The target was a class I SAM-dependent DNA methyltransferase from an unclassified Saccharopolyspora.

Target sequence: MRDFAESSRREQAAAFDTIGGAYDAAFGQREAQLAAGEWLAGALPQRARVLDLGCGTGLPTAAQLVDAGFDVTGVDISAEMLRLARGNVPEADLHRRDMLTLRPDGADGLGRFDAATAFFSLLMLSRAEIAEMLATLGRLLVPGGLLALSMVEMDQDYQQVSFLGSEIRVSGYPRQELSRMLEPARFTILEDHVVAYQPTDTSTGAEPEMQHYLRCRRD

Starting nanobody sequence: QVQLQESGGGLVQAGGSLRLSCAAAGRTSSIRVMGWFRQAPGKEREFVGTMYLRWGITYYADSVKGRFIISRDNAKNTVYLQMNSLKPEDTAVYYCAARKGKKGSYLGFDYWGQGTQVTVSS

All structures, and the binding outcomes judged from their interfaces, were computed rather than measured.

The first mutant of the nanobody combined Arg54His, Lys102His and Tyr106His, and came out far behind the starting design in the prediction. Arg54 in CDR2 had formed a salt bridge with target Glu91. In CDR3, Tyr106 had rested against target Glu38, and Lys102 had grazed target Gln46 and Ala68. No reliable pose emerged. Histidine, mostly neutral, would be a poor replacement in a salt bridge, though no swap was isolated.

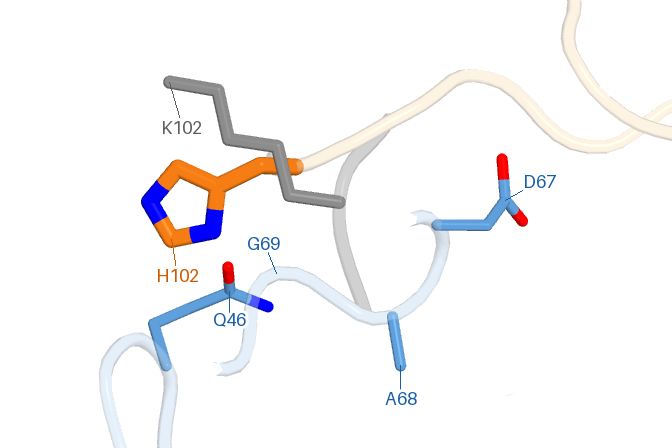
Lys102His overlaid on the earlier pose, with the old side chain gray, the new one orange, and target Gln46, Asp67 and Ala68 blue. In every panel, a dashed line is a polar contact in that particular model; a bond that most other predictions lack is treated as absent in the text.

Arg54Leu, Tyr59Phe and Arg99Glu together were expected to reduce affinity sharply. Tyr59 had lain against target Glu31 and Leu34, while Arg99 in CDR3 had paired with target Glu38 and Asp67. The mutant could not be placed with confidence, plausibly because it lost both arginines' salt bridges and turned a carboxylate toward an acidic surface.

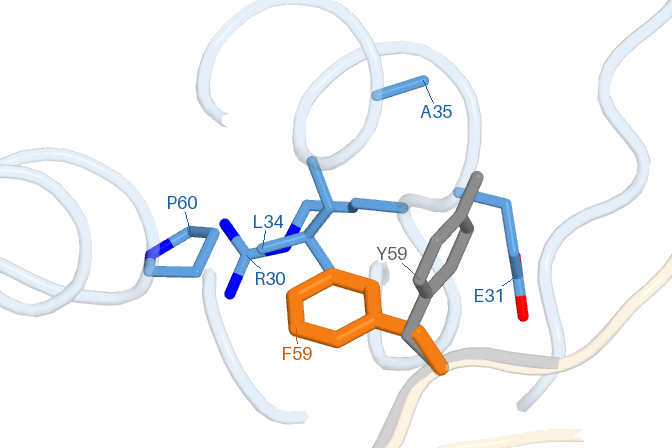
Tyr59Phe overlaid on the earlier pose, beside target Glu31, Leu34 and Ala35.

With Trp55Tyr, Lys102Ile and Asp110Ala, the nanobody fell far behind in the prediction. Trp55 in CDR2 had covered target Leu59, Ala63 and Asp67 and hydrogen-bonded to the backbone of target Asn88, whereas Asp110 had no steady partner. The smaller tyrosine may have been unable to do both of the indole's jobs, but there was no dependable pose to check.

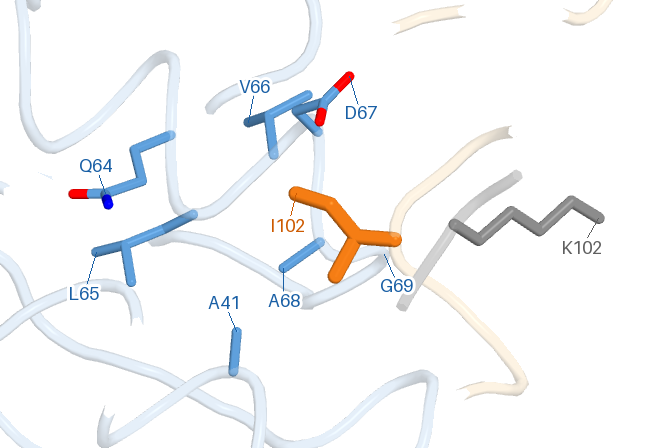
Lys102Ile overlaid on the earlier pose, near target Asp67, Ala68 and Gly69.

Tyr52Pro, Arg54Glu and Gly101Asp brought a large expected loss of affinity. Tyr52 in CDR2 had hydrogen-bonded to target Glu38 and Gln64 and leaned on Asp67; Gly101 had made no lasting contact. Proline cannot supply those bonds, and the acidic target probably repelled the new carboxylates. The pose was unresolved, and the starting design remained the running best.

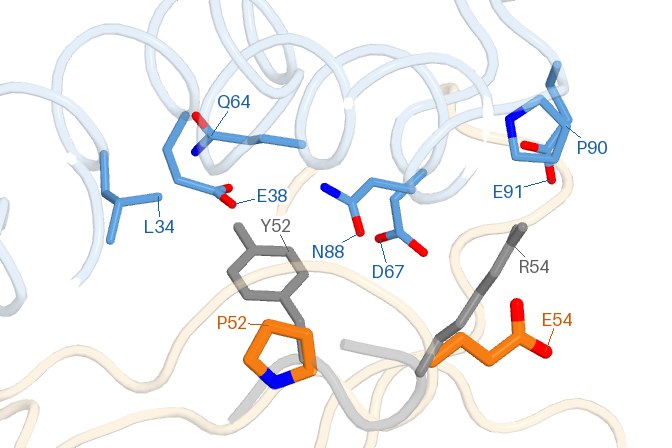
Tyr52Pro and Arg54Glu overlaid on the earlier pose, with target Glu38, Gln64, Asp67 and Glu91.

The mutant carrying Val33Leu, Lys103Arg and Tyr106Val came out ahead in the prediction and became the running best. Position 33 in CDR1 brushed target Asp67 before and after. Arg103 gave up the lysine's faint contacts, and Val106 only skimmed target Glu38 and Gly42. These contacts did not explain the gain, but an aromatic ring at 106 was evidently dispensable.

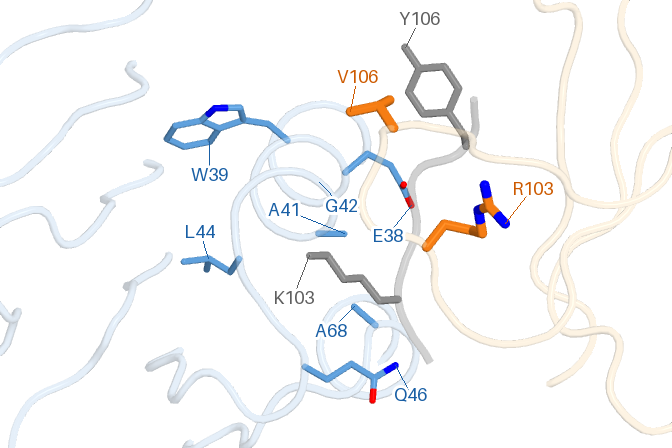
Lys103Arg and Tyr106Val, with target Glu38, Gly42, Gln46 and Ala68.

The lone swap Gly108Asn was expected to enhance affinity and was carried forward. Neither residue at this CDR3 position held on to the target, but binder Arg54 gained a hydrogen bond to the backbone of target Asn88. The benefit was presumably indirect, perhaps because replacing a flexible glycine restrained the loop.

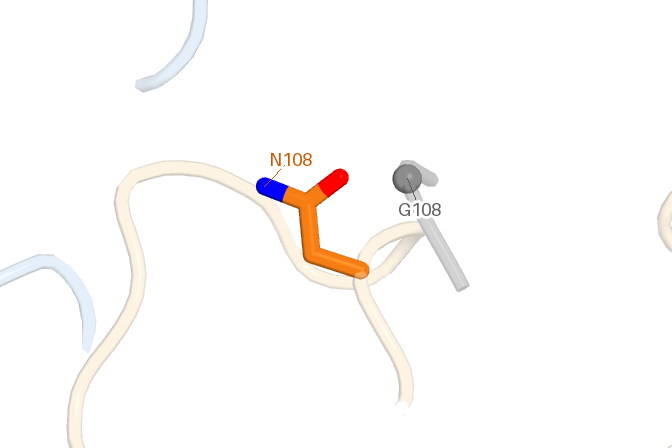
Gly108Asn, with no target residue near enough to be drawn.

Tyr52Arg, Thr58Tyr and Arg99Tyr put the next mutant far behind the running best in the prediction. Tyr52 and Arg99 had converged on target Asp67, through packing and a salt bridge respectively, while Thr58 had lightly touched target Glu31 and Leu34. No convincing pose remained, suggesting that an arginine at 52 could not stand in for the one removed from 99.

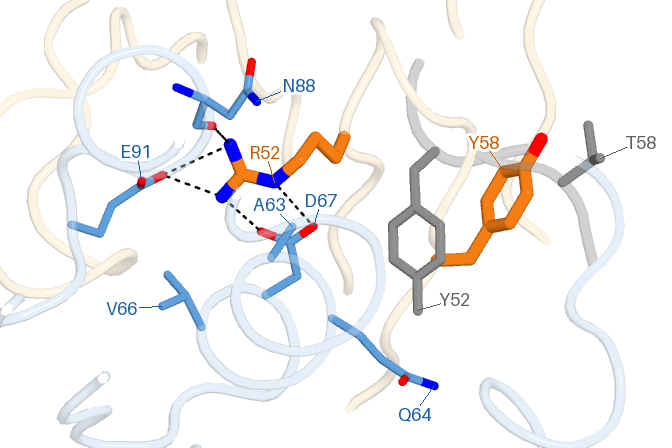
Tyr52Arg and Thr58Tyr, with target Gln64, Asp67, Asn88 and Glu91.

A steep drop in affinity was predicted for Leu33Tyr, Tyr52His and Tyr59Met. The swaps enlarged a side chain at the edge of target Asp67, shrank the ring lying on that residue, and removed the ring covering target Leu34 and Ala35. Poorer fit against these helical surfaces was a possible cause, although the mutant's placement was uncertain.

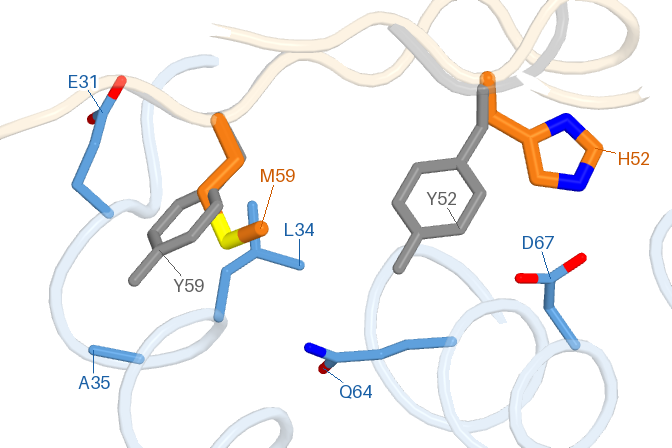
Tyr59Met and Tyr52His overlaid on the earlier pose, with target Leu34, Ala35, Gln64 and Asp67.

Tyr59Phe, Arg103Phe and Leu107Lys came out behind in the prediction. Phe59 kept the contact with target Leu34 but lost Ala35. Arg103, which in the running best grazed target Gln46 and Asp67 through Gly69, gave way to a ring that brushed only Asp67 and Ala68. Position 107 had no steady partner either way. The thinner packing at 59 may have contributed.

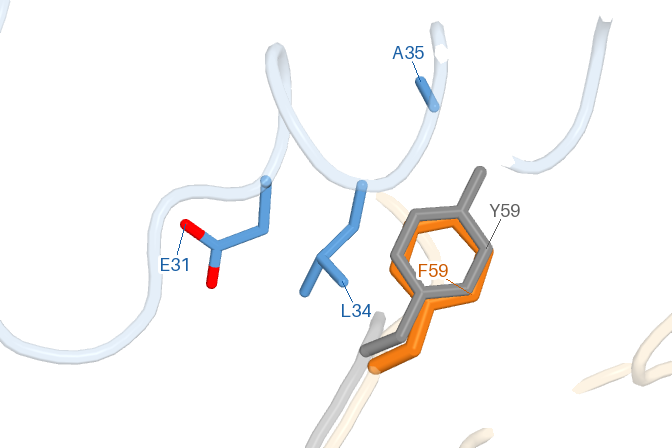
Tyr59Phe beside target Glu31, Leu34 and Ala35.

The CDR3 swaps Arg103Asn, Gly104Gln and Val106Asn were expected to reduce affinity. Asn103 stayed peripheral, but the other two positions turned glancing contacts into firmer ones. Gln104 made a backbone hydrogen bond with target Gly42 and lay against Pro45 and Gln46, and Asn106 hydrogen-bonded to target Glu38. Meanwhile, binder Arg54 lost its bond to target Asn88. The new polar contacts may not have repaid that loss and the cost of shedding water.

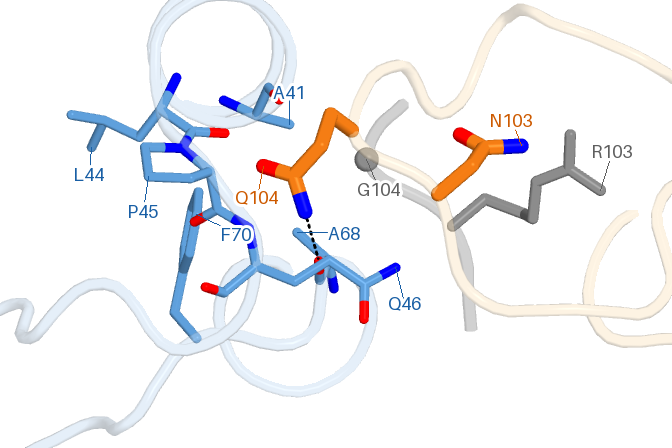
Gly104Gln and Arg103Asn, with target Pro45, Gln46 and Ala68.

Combining Leu33Phe, Tyr52Asn and Arg103Tyr left the nanobody far behind in the prediction, without a trustworthy pose. Leu33 and Arg103 had been marginal contacts, whereas Tyr52 had sat against target Asp67. Losing its ring was a reasonable suspect, since every mutant that replaced it fared badly.

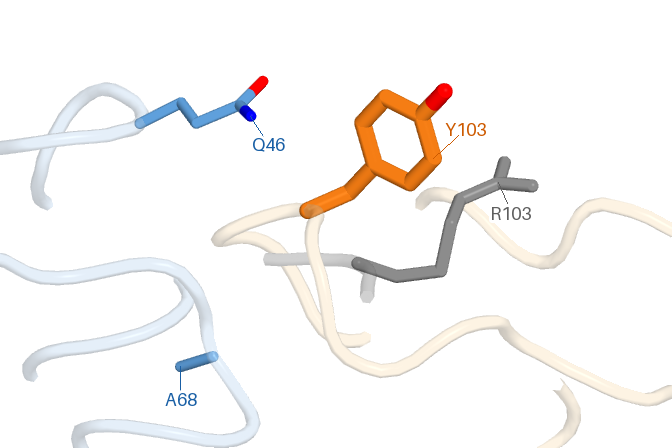
Arg103Tyr near target Gln46 and Ala68.

Arg54Lys, Thr58Ile and Gly104Tyr were expected to reduce affinity greatly, and no clear binding mode appeared. Arg54 had engaged both target Glu91 and the Asn88 backbone; lysine keeps the charge but lacks arginine's branched array of hydrogen-bond donors. Thr58 had made only light contact. A tyrosine might also have crowded the spot where Gly104 skirted target Ala41 and Ala68.

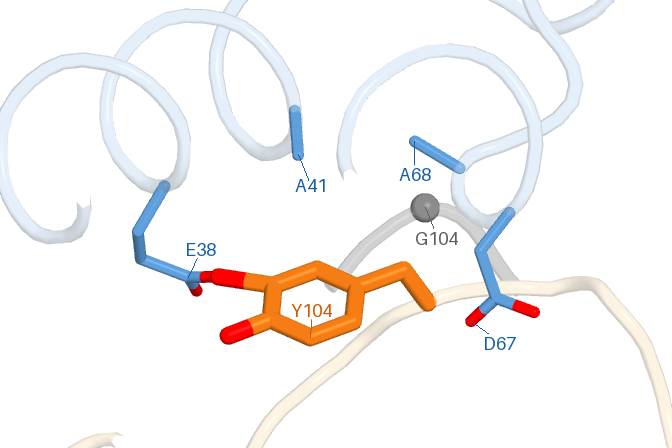
Gly104Tyr among target Glu38, Ala41, Asp67 and Ala68.

The mutant with Arg54Tyr, Gly104Pro and Leu107Ile trailed by a wide margin in the prediction and had no settled pose. Leu107 had lacked a stable contact, so the likelier causes were the lost salt bridge to target Glu91 and the restriction that proline placed on the CDR3 backbone.

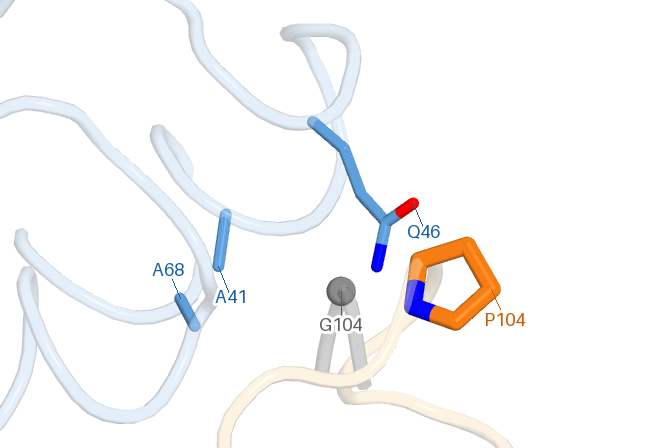
Gly104Pro near target Ala41, Gln46 and Ala68.

For Arg32Gly, Ile57Val and Tyr59Glu, predicted affinity fell heavily. Arg32 in CDR1 had formed a salt bridge with target Asp67, and Ile57 and Tyr59 had together covered target Leu34, Ala35 and Pro60. Shortening one side chain and charging the other probably suited this nonpolar patch poorly, though the pose was too uncertain to show it.

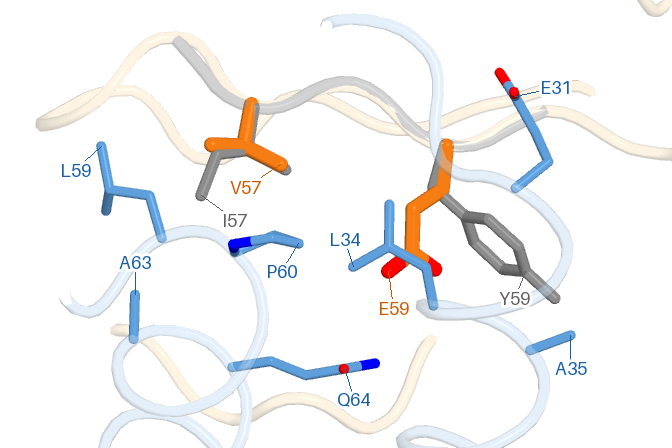
Tyr59Glu and Ile57Val overlaid on the earlier pose, with target Glu31, Leu34, Ala35 and Pro60.

On its own, Leu107Tyr came out behind in the prediction and was not kept. Neither side chain touched the target consistently, so the contacts offered no explanation.

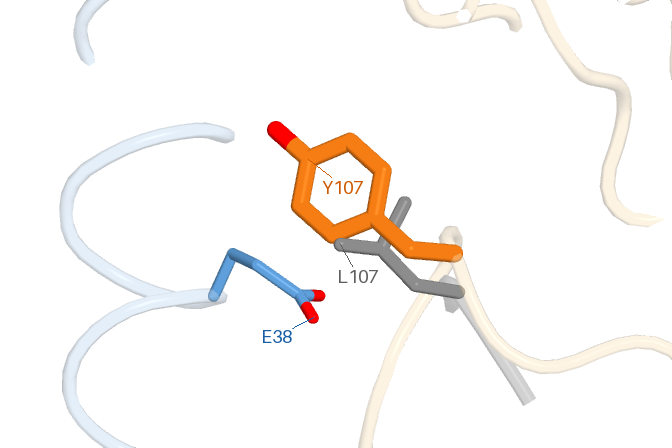
Leu107Tyr with target Glu38.

Arg32Asn, Lys102Pro and Phe109Ile were expected to enhance affinity greatly, making this mutant the running best. Asn32 replaced the salt bridge to target Asp67 with a hydrogen bond. Pro102 kept the lysine's packing against target Asp67 but not Gly69, and position 109 still had no steady contact. Elsewhere, new hydrogen bonds joined binder Tyr52 to target Gln64, binder Arg99 to the backbone of target Asp67, and the backbones of binder Gly104 and target Ala68. Proline may have held CDR3 in a better-fitting shape, but no single swap could be credited.

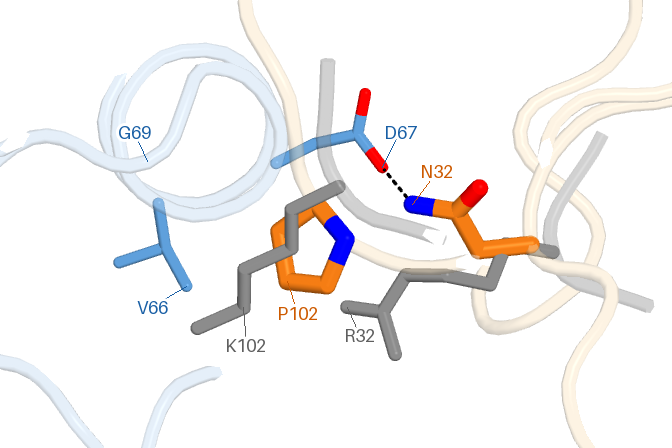
Lys102Pro and Arg32Asn, with target Val66, Asp67 and Gly69.

That mutant was the best overall, with a confidently modelled interface and a large predicted lead over the start. It carried Arg32Asn, Val33Leu, Lys102Pro, Lys103Arg, Tyr106Val, Gly108Asn and Phe109Ile.

Final sequence: QVQLQESGGGLVQAGGSLRLSCAAAGRTSSINLMGWFRQAPGKEREFVGTMYLRWGITYYADSVKGRFIISRDNAKNTVYLQMNSLKPEDTAVYYCAARKGPRGSVLNIDYWGQGTQVTVSS

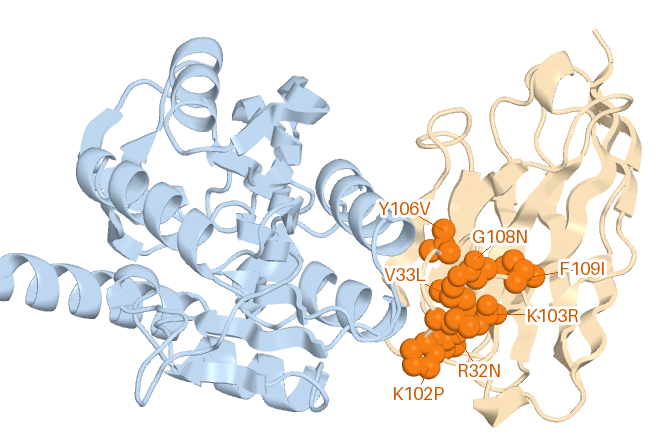
The whole final complex, with the target pale blue, the binder pale orange and the side chains that differ from the start as orange spheres.

Taken together, the predictions favored an intact CDR2. This meant a hydrogen-bonding aromatic at 52 for target Gln64 and Asp67, arginine at 54 for target Glu91 and Asn88, and tryptophan at 55 over target Leu59 and Ala63, with Ile57 and Tyr59 presenting nonpolar surface around target Leu34. They also favored surrounding target Asp67 with a positive Arg99, a neutral polar Asn32 and a compact Pro102. Farther along CDR3, the backbones of Arg103 and Gly104 bonded to target Asp67 and Ala68, while the small Ser105 and Val106 met target Glu38.

The predictions disfavored mutants that replaced binder Tyr52, Arg54, Trp55, Tyr59, Arg99 or Gly104, added acidic side chains facing this acidic site, or put an aromatic ring at 33 or 103. All of that evidence came from combined swaps. Only the cost of tyrosine at 107 and the benefit of asparagine at 108 were isolated, and both showed that positions without steady target contact could still shift predicted affinity.